A site made of charged side chains, exposed backbone and a few hydrophobic patches poses a difficult chemical problem. A binder has to cover the nonpolar surface while replacing the hydrogen bonds to water that buried polar groups give up. Here the site lay on D-ribose pyranase from Shouchella clausii and comprised an acidic stretch, a neighbouring loop and the hydrophobic C-terminal tail. The binder was an antibody Fv.

Target sequence: MKKLGILNRDIARVLASLGHTDQIVIADCGLPIPSNVECIDLSIRLGVPNFVDVLTEVLADMEVELMMAATEVRTESPSIHQELENRQISIRYLPHDELKAETSKAKAIIRTGECAPYANVILRAGVIF

Starting design: VH: QVQLQESGPGLVKPSETLSLTCTVSGFLSSFTSIHWVRQAPGKGLEWLGVIIYSGSPYYNTPFTSRLTISVDTSKNQFSLKLSSVTAADTAVYYCARKYHSALEHWGQGTLVTVSS VL: EIVLTQSPDFQSVTPKEKVTITCRASQSVDNHLHWYQQKPDQSPKLLIKHAYLLMSGIPSRFSGSGSGTDFTLTINSLEAEDAATYYCQQTYSKQLTFGQGTKLEIK

The two are predicted to dock like this:
């Protein structure tokens, strides 16, 4: 029987390569992708896959010590904001422009089809021990 | 959703090897880490070591000569062996899963008494 | 090894009072400091992650503060069910350590 886990080979490879404090991004369909950062584009069409489903699968396979999200998500996408808060992981909120600048440090950006505005999160890897 | 359960003999003779199993139900990934913590009667919590589901153990320094932590991935079972036990090793032994920085899920614990 | 020293070791407390428990680390652990509650004959339960983050299902009378070397767990209006032993724990080092514990009893 196949064990549970992420089937996407690019995501699995990136997660396996993470060291402590390395970062990845889960992005909505509109986030600009820096030219120096690998993009794993999962988008099929608007809304598919949604942000929450991808977040759930990544958090199941990645040790995370910090999430970073745009301060704007609190008011512009309250359901996304609540989903982030429900994960019981420390969150730092930054203005969206600062969040975008931080994405240039990521090992990879996973693009979803999510249409909600500001539905982006930076995940910082914790210690796996 | 994740559940942990310790099992093993409750009584071990001095100088013998204490052997425990932690059975984990629920979702596991190759990055899942299981920690062992013990608590002597009336005392505080003592961390013993950790193993990643992929099989890489790491031990608390005083225990490195006596402690072996292993995993059987086919059964989702984690094992602890502590050799050359004395009365000082009498404790409740817990397994716990670290989940996003802290030990979020704990087994119920199992008491091991070291006595002749 | 990072030593965590809690204060007090023991406190007998009247219901509805405010309780403060401190944890001092022998070196900075940044915000990698967590709090656990252990009731008699039970497993430890995670209360607070990363000094401040209250876990789901934990009453809002619990709060945490601090960073670096000095951390505080606060119970604002103690309830009888809060009688337990409280432990701080750091994950800054691969060698995880716990504080010695603080036992709270109800008068």
């Amino acid at each position: 029987m196949k064990k549970l886990g992420i089937l996407n080979r690019d995501i699995a490879r990136v997660l396996a390569s993470l060291g402590h404090t390395d970062q990845i991004v889960i992005a909505d369909c509109g986030l600009p992708i820096p030219s120096n950062v690998e993009c794993i584009d999962l988008s099929i069409r608007l809304g598919v896959p949604n942000f929450v489903d991808v977040l759930t699968e990544v958090l199941a396979d990645m040790e995370v010590e910090l999430m970073m999200a745009a301060t704007e998500v609190r008011t512009e996408s309250p359901s996304i904001h609540q989903e982030l808060e429900n994960r019981q992981i420390s969150i730092r909120y930054l203005p969206h422009d600062e969040l975008k600048a931080e994405t240039s440090k990521a090992k990879a950006i996973i693009r979803t089809g999510e249409c909600a505005p500001y539905a982006n999160v930076i995940l910082r890897a914790g210690v796996i021990f | 959703q994740v559940q942990l359960q310790e099992s093993g003999p409750g009584l071990v003779k001095p100088s013998e090897t204490l052997s425990l199993t932690c059975t984990v139900s629920g979702f596991l990934s190759s990055f899942t880490s299981i920690h062992w913590v013990r608590q002597a009667p009336g005392k505080g919590l003592e961390w013993l070591g950790v193993i990643i589901y992929s099989g890489s153990p790491y031990y608390n320094t005083p225990f490195t000569s006596r402690l072996t932590i292993s995993v059987d991935t086919s059964k989702n079972q984690f094992s602890l062996k502590l050799s050359s036990v004395t009365a000082a090793d009498t404790a409740v032994y817990y397994c716990a899963r670290k989940y996003h920085s802290a030990l979020e899920h704990w087994g119920q614990g199992t008491l091991v008494t070291v006595s002749s | 090894e990072i030593v965590l020293t809690q204060s007090p070791d023991f406190q007998s407390v009247t219901p509805k009072e405010k309780v403060t428990i401190t944890c001092r680390a022998s070196q900075s652990v940044d915000n990698h400091l967590h709090w656990y509650q252990q009731k008699p004959d039970q497993s430890p339960k995670l209360l607070i992650k990363h000094a401040y983050l209250l876990m789901s299902g934990i009453p809002s009378r619990f709060s945490g503060s601090g960073s670096g070397t000095d951390f505080t767990l606060t119970i604002n209006s103690l309830e009888a069910e809060d009688a337990a032993t409280y432990y701080c724990q750091q994950t800054y080092s691969k060698q995880l350590t716990f504080g010695q514990g603080t036992k709270l009893e109800i008068k």

Nothing was tested in the laboratory, and all structures and effects on binding were model predictions. Numbering is sequential along each chain and follows no antibody scheme. Binder residues carry the label VH or VL, and unlabelled residues belong to the target.

In the starting model, VH V50, VH I52 and VH Y58 of CDR-H2 gathered around the terminal F129, while VH K98 hydrogen-bonded to the tail's backbone. VH H100 and VH S101 of CDR-H3 engaged the region around E63, CDR-H1 lay near D61, and CDR-L2 covered Q88 to S90. Each candidate was made from the best design so far, called the parent, and compared with it.

The first candidate carried VH V50->I/VL L53->Y, and computed binding went down. VH I50 rested against F129 as the valine had. VL Y53 kept the leucine's contacts with Q88 and I89, reached S90 and hydrogen-bonded to E85. These added contacts did not explain the decline, and neither mutation could be blamed individually. The starting design remained the parent.

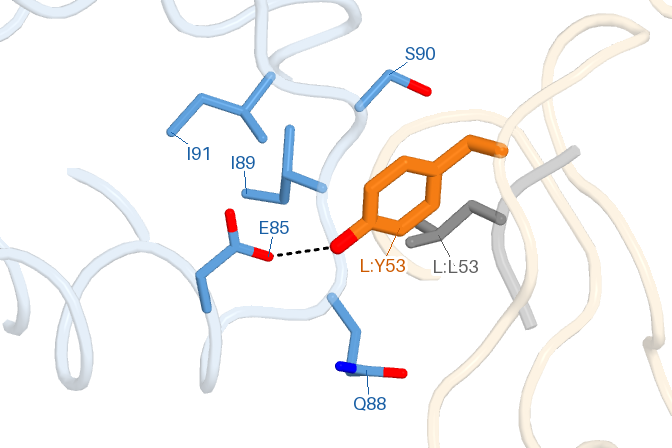
VL L53->Y is shown near E85, Q88, I89 and S90, with the old side chain in gray, the new one in orange and target residues in blue. The close-ups each come from a single predicted structure, whose polar contacts are dashed; some don't hold up in repeat predictions, and the text doesn't count them.

VH H100->F/VL L53->T was predicted to be strongly deleterious. In the parent, VH H100 lay against L59, E63, V64 and I89 and hydrogen-bonded to the backbone of L59 and V64. Phenylalanine has no ring nitrogens to make such bonds, and threonine offers Q88 and I89 less nonpolar surface than leucine. Either loss may have mattered, but the candidate could not be placed reliably on the target, so its contacts were unknown.

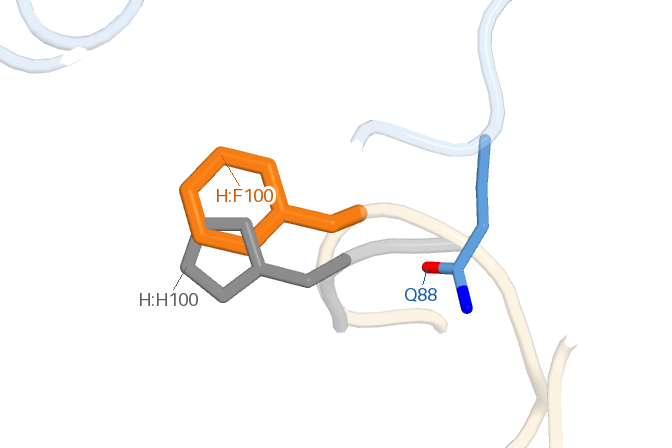
VH H100->F is shown with Q88, with the parent laid onto the candidate's pose.

With VH S30->R, computed binding went up slightly. The serine in CDR-H1 had made no consistent contact, whereas the arginine formed a salt bridge with D61. A long, positively charged side chain plausibly suited this acidic edge of the site. The candidate became the parent.

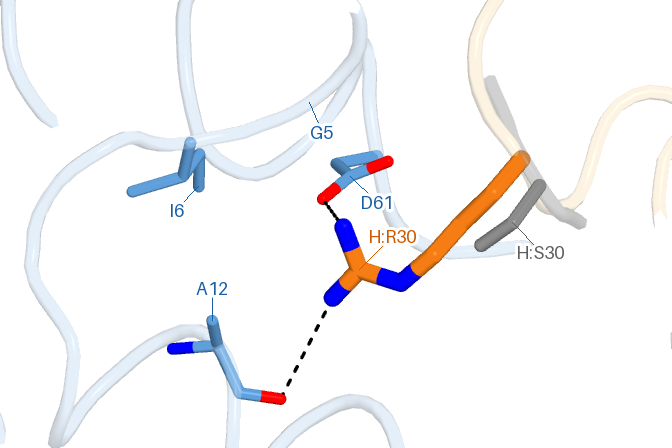
VH S30->R is shown with G5, I6, A12 and D61.

The combination VH P57->T/VH Y99->R/VL K94->L was predicted to be beneficial. VH T57 grazed F129, where the proline had made no stable contact. VH R99 brushed E63, much as the tyrosine had brushed L59 and E63, and VL L94 lightly touched V127 as well as F129. Nearby, VH S56 settled against F129, although VH S29 lost a hydrogen bond to the A60 backbone. A positive charge near E63 and a less polar neighbour for the tail were both reasonable explanations, but their effects could not be separated. All three mutations were carried forward.

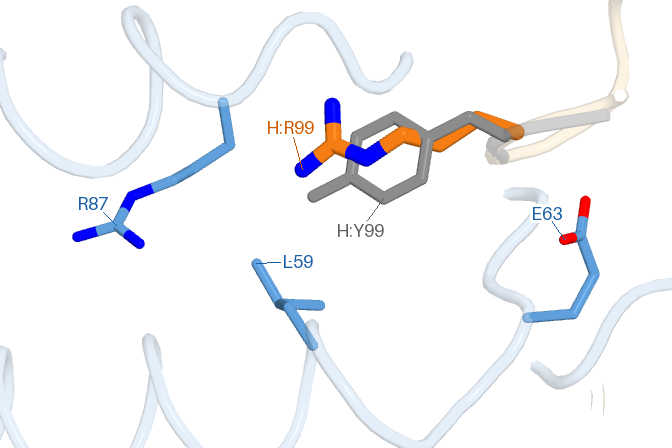
VH Y99->R is shown with L59, E63 and R87.

Computed binding went up with VH F31->T. The phenylalanine lay against A16 in this parent, while the threonine packed against M62 and I128. The surrounding loop also gained hydrogen bonds, from VH S29 to the A60 backbone and from VH R30 to the D61 backbone. The smaller residue may have let CDR-H1 sit more snugly at the end of the target helix. This mutation was kept.

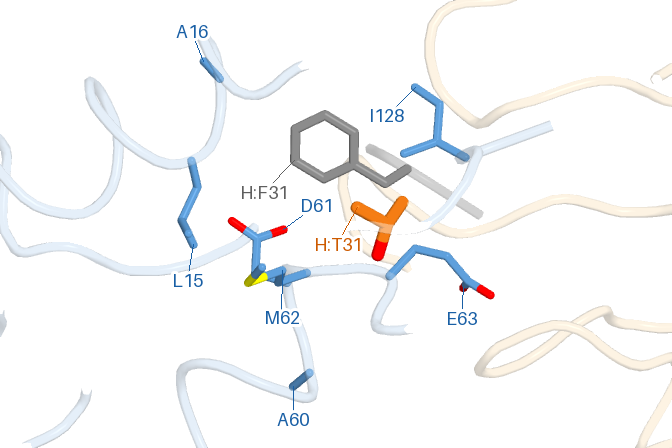
VH F31->T is shown among A16, A60, D61, M62 and I128.

VH R30->G was predicted to be neutral. The arginine had hydrogen-bonded to the backbone of L15 and D61, and glycine only skimmed L4. However, VH L28 picked up contacts with K2 and L4, and VH Y53 with M1. Packing near the target's N-terminus may have offset the losses, suggesting that the arginine was dispensable in this setting. With no gain, the parent was retained.

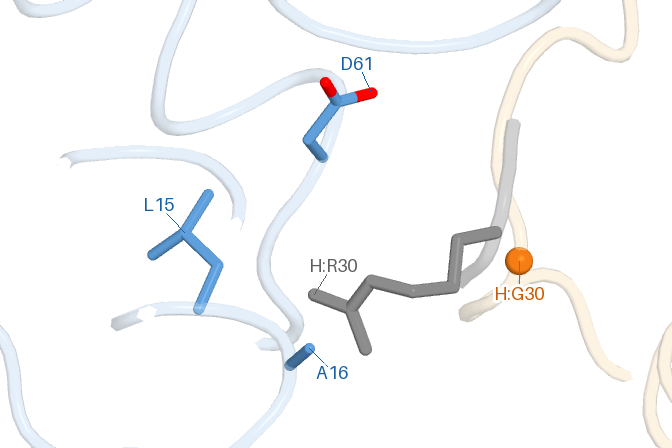
VH R30->G is shown with L15, A16 and D61.

For VH S56->A/VH Y58->R, computed binding went up a little. Both CDR-H2 positions contacted F129 before and after, and VH H100 lost its packing against L59, so the contacts offered no clear explanation. Alanine is less polar than serine, and arginine can lie against an aromatic ring or complement a terminal carboxylate, so either might have suited the tail. The pair passed into the new parent.

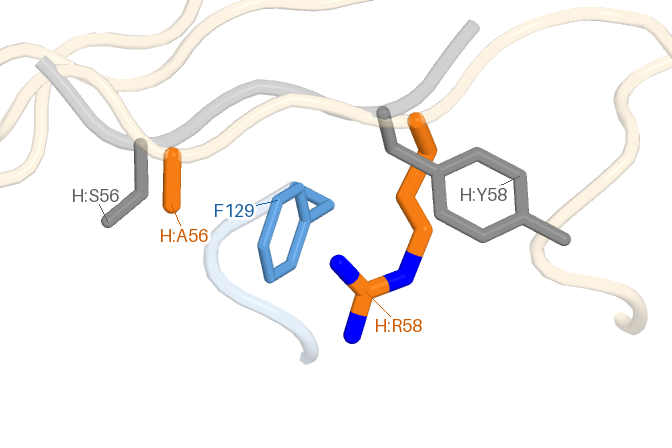
VH S56->A/VH Y58->R is shown around F129.

VH T31->E was predicted to be deleterious. The threonine's contact with M62 gave way to a glutamate resting against D61. This put a carboxylate beside an already acidic stretch, where charge repulsion and the cost of shedding water probably outweighed the contacts gained by other residues. Threonine stayed.

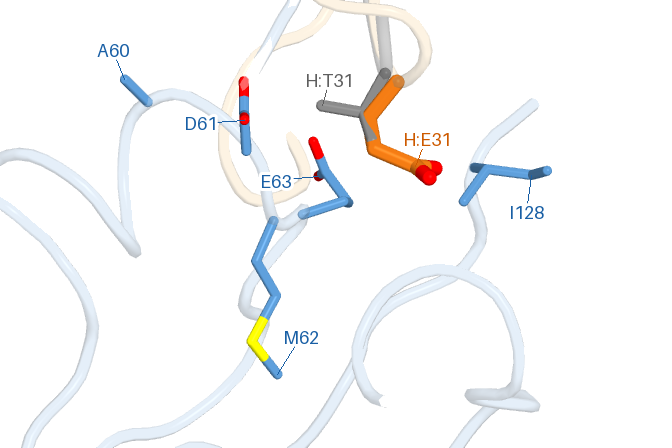
VH T31->E is shown with D61, M62, E63 and I128.

Computed binding went down sharply with VH R99->N/VH H100->A/VL H50->R, and no trustworthy model of the complex emerged. In the parent, VH R99 touched the target only lightly, but VH H100 packed against E63, V64 and I89 and bonded to the V64 backbone. VL H50 lay against E65 and hydrogen-bonded to S90. Like the earlier phenylalanine candidate, this one suggested that VH H100 was an anchor, although neither changed that residue alone.

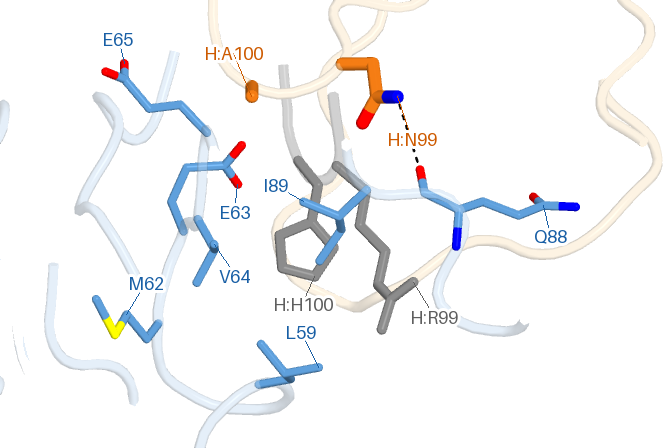
VH R99->N/VH H100->A is shown with L59, E63, V64 and I89.

VH F27->R left computed binding essentially unchanged. The phenylalanine had rested against K3, while the arginine formed salt bridges with E57 and D61 and packed against A60. VH S29 meanwhile lost its hydrogen bond to the A60 backbone. Exposed salt bridges often return little more than the cost of desolvating and ordering their partners, which may have been the case here. The mutation was not adopted.

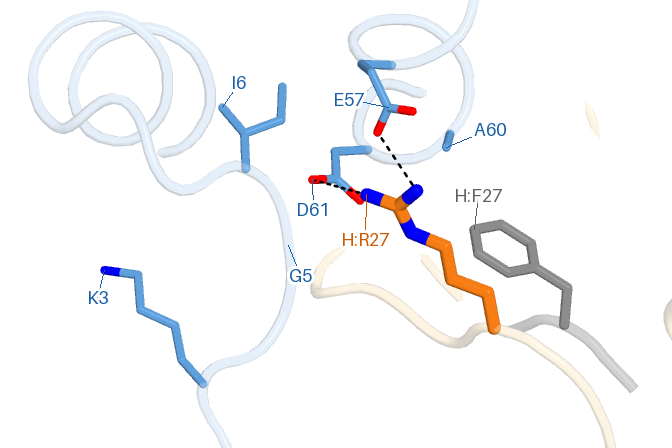
VH F27->R is shown with K3, E57, A60 and D61.

The candidate VH R30->I/VH K98->W/VL L53->R was predicted to be highly deleterious. Its placement was too uncertain to read contacts from. VH R30 had by now only a glancing contact with K3 and D61, whereas VH K98 hydrogen-bonded to the backbone of V127 and F129, and VL L53 covered Q88 and I89. A rigid indole would struggle to replace the lysine's flexible ammonium group, and a charged residue might fit poorly over I89, but the individual contributions remained unresolved.

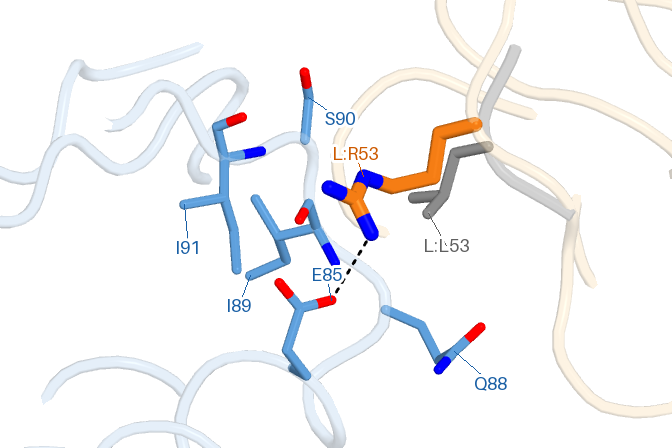
VL L53->R is shown with E85, Q88, I89 and S90.

On its own, VL L53->V was predicted to be probably deleterious. Valine kept the contact with Q88 but exchanged I89 for S90, and VL H50 lost its hydrogen bond to S90. The shorter, beta-branched side chain may have been unable to reach the hydrophobic surface that leucine covered. Leucine remained in the parent.

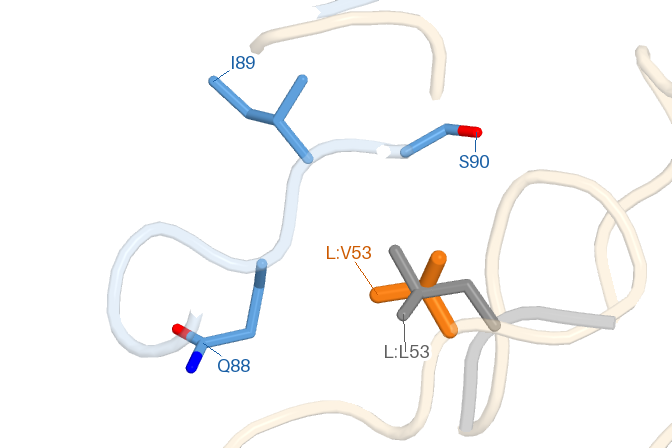
VL L53->V is shown beside Q88, I89 and S90.

With VH R30->Y/VH S101->Q/VL L94->F, computed binding went down. VH Y30 found no lasting contact in place of the arginine's faint ones, and VL F94 grazed F129 but no longer V127. VH Q101 preserved the main-chain hydrogen bond to E63 and added packing against E63, E65 and G126, while VL H50 lost its contact with E65. The glutamine may have crowded its neighbour, though the other mutations could also have contributed.

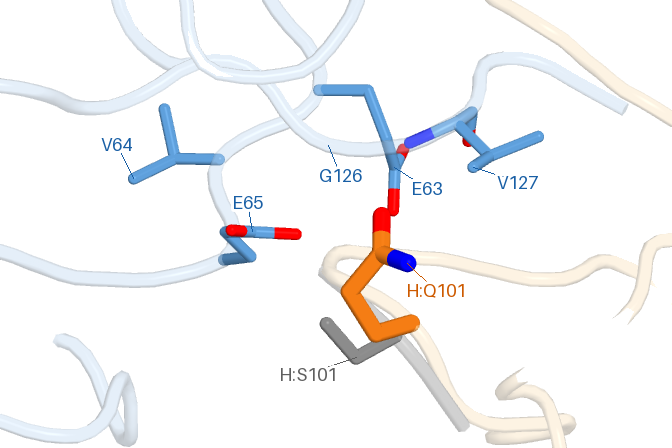
VH S101->Q is shown with E63, E65, G126 and V127.

The single mutation VH S33->L sent computed binding steeply down. Leucine contacted F129 just as serine had, but VH I52 lost its packing against I128 and F129, and VH A56 also parted from F129. The extra bulk seemed to displace the tail from its seat against CDR-H2. A hydrophobic residue beside a hydrophobic partner generally helps only if there is room for it.

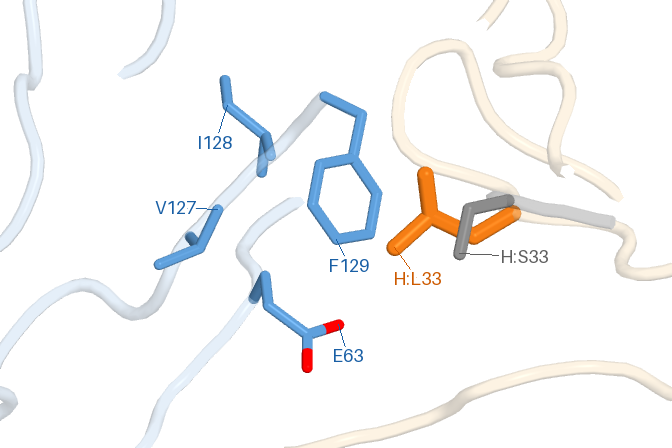
VH S33->L is shown with E63, V127, I128 and F129.

VH S101->G was predicted to be neutral. The hydrogen bond to E63 came from this residue's main chain, so it survived removal of the side chain. The serine hydroxyl therefore appeared to contribute little. Glycine brought no advantage either, and serine was retained.

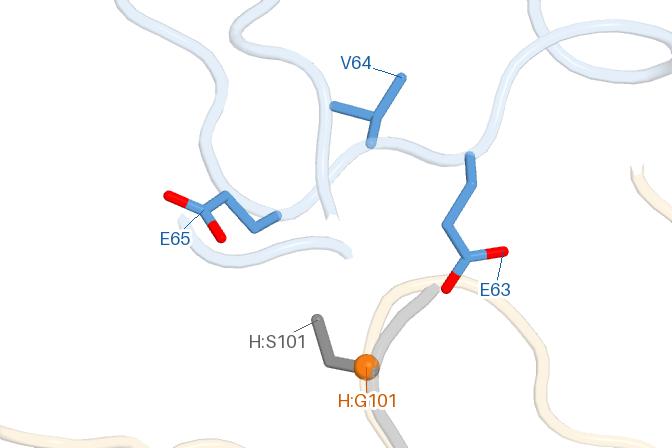
VH S101->G is shown beside E63, V64 and E65.

Computed binding went down for VH R30->E/VH R58->Y/VL H50->T. VH E30 only brushed K2, where the arginine had brushed K3 and D61, and the restored VH Y58 still lay against F129. The clearest local loss was at VL T50, which gave up the histidine's packing against E65 and reduced its hydrogen bond with S90 to a faint touch. Removing two positive charges and adding a negative one near an acidic site may also have hurt.

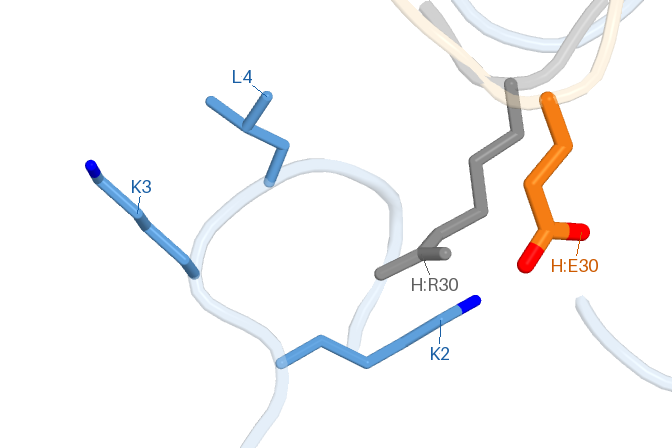
VH R30->E is shown with K2, K3 and L4.

VH S33->Y/VH R99->N/VH S101->K was predicted to be severely deleterious and yielded no dependable binding geometry. In the parent, VH S33 adjoined F129, VH R99 skimmed L59 and E63, and the VH S101 main chain bonded to E63. Given the leucine result, crowding of the tail by VH Y33 was a likely cause, although this combination could not establish it.

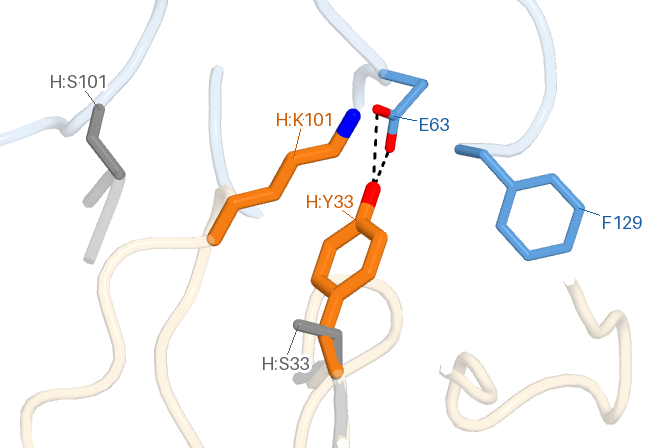
VH S33->Y/VH S101->K is shown with E63 and F129, with the parent laid onto the candidate's pose.

After VH F27->E, computed binding stayed about level. Glutamate packed against L4 instead of the phenylalanine's K3, VH Y53 also reached L4, and VH S29 lost its bond to the A60 backbone. Aromatic, positive and negative side chains had thus performed alike here, suggesting an adaptable position on the rim of the interface. The parent was kept.

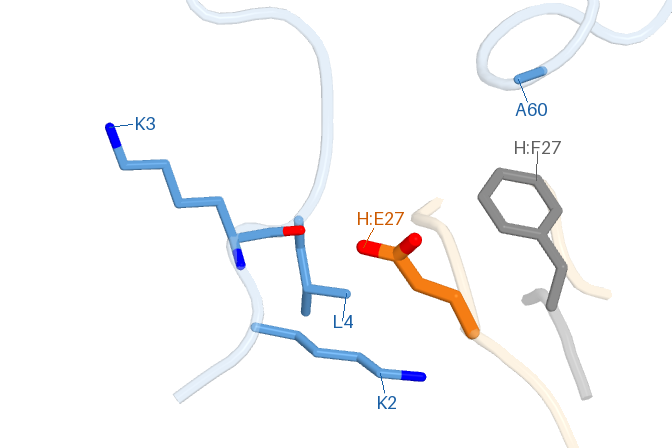
VH F27->E is shown with K2, K3, L4 and A60.

The best design overall combined VH S30->R/VH F31->T/VH S56->A/VH P57->T/VH Y58->R/VH Y99->R/VL K94->L. Its computed binding was far better than that of the starting design, and its interface was modelled with confidence.

Final design: VH: QVQLQESGPGLVKPSETLSLTCTVSGFLSRTTSIHWVRQAPGKGLEWLGVIIYSGATRYNTPFTSRLTISVDTSKNQFSLKLSSVTAADTAVYYCARKRHSALEHWGQGTLVTVSS VL: EIVLTQSPDFQSVTPKEKVTITCRASQSVDNHLHWYQQKPDQSPKLLIKHAYLLMSGIPSRFSGSGSGTDFTLTINSLEAEDAATYYCQQTYSLQLTFGQGTKLEIK

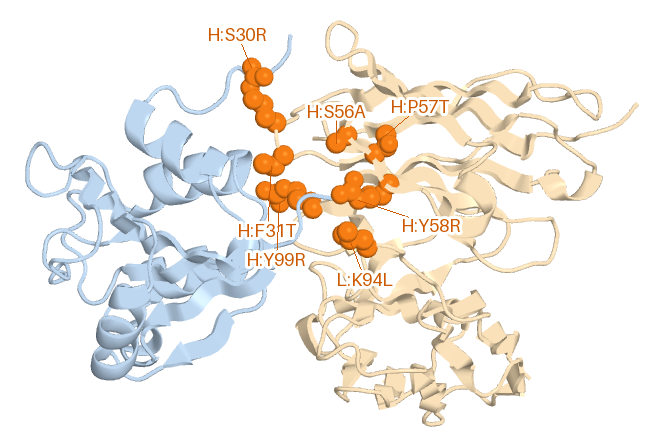
The whole final complex is shown with the target in pale blue, the binder in pale orange and the side chains that differ from the start as orange spheres.

The predictions favored a binder that cradled the target's tail and satisfied its exposed backbone. Around F129, this meant a small residue at VH 33, nonpolar packing from VH V50 and VH I52, and a slight preference for the VH A56 and VH R58 pair. VH K98 supplied hydrogen bonds to the tail, and VH H100 combined ring packing with a bond to the V64 backbone. Both appeared worth preserving, although they were only ever replaced alongside other residues. VH T57, VH R99 and VL L94 were favored as a group.

Beside the acidic stretch, the predictions preferred a compact, uncharged threonine at VH 31 and accepted serine or glycine at VH 101, where the main chain made the bond. On the light chain, they favored keeping VL H50 against E65 and S90, and VL L53 over Q88 and I89. VH 27 and VH 30 tolerated very different side chains, and new salt bridges there brought little or no predicted gain. The changes to avoid were bulk at VH 33, negative charge at VH 31, and combinations that removed the hydrogen-bonding side chains of VH K98, VH H100 or VL H50.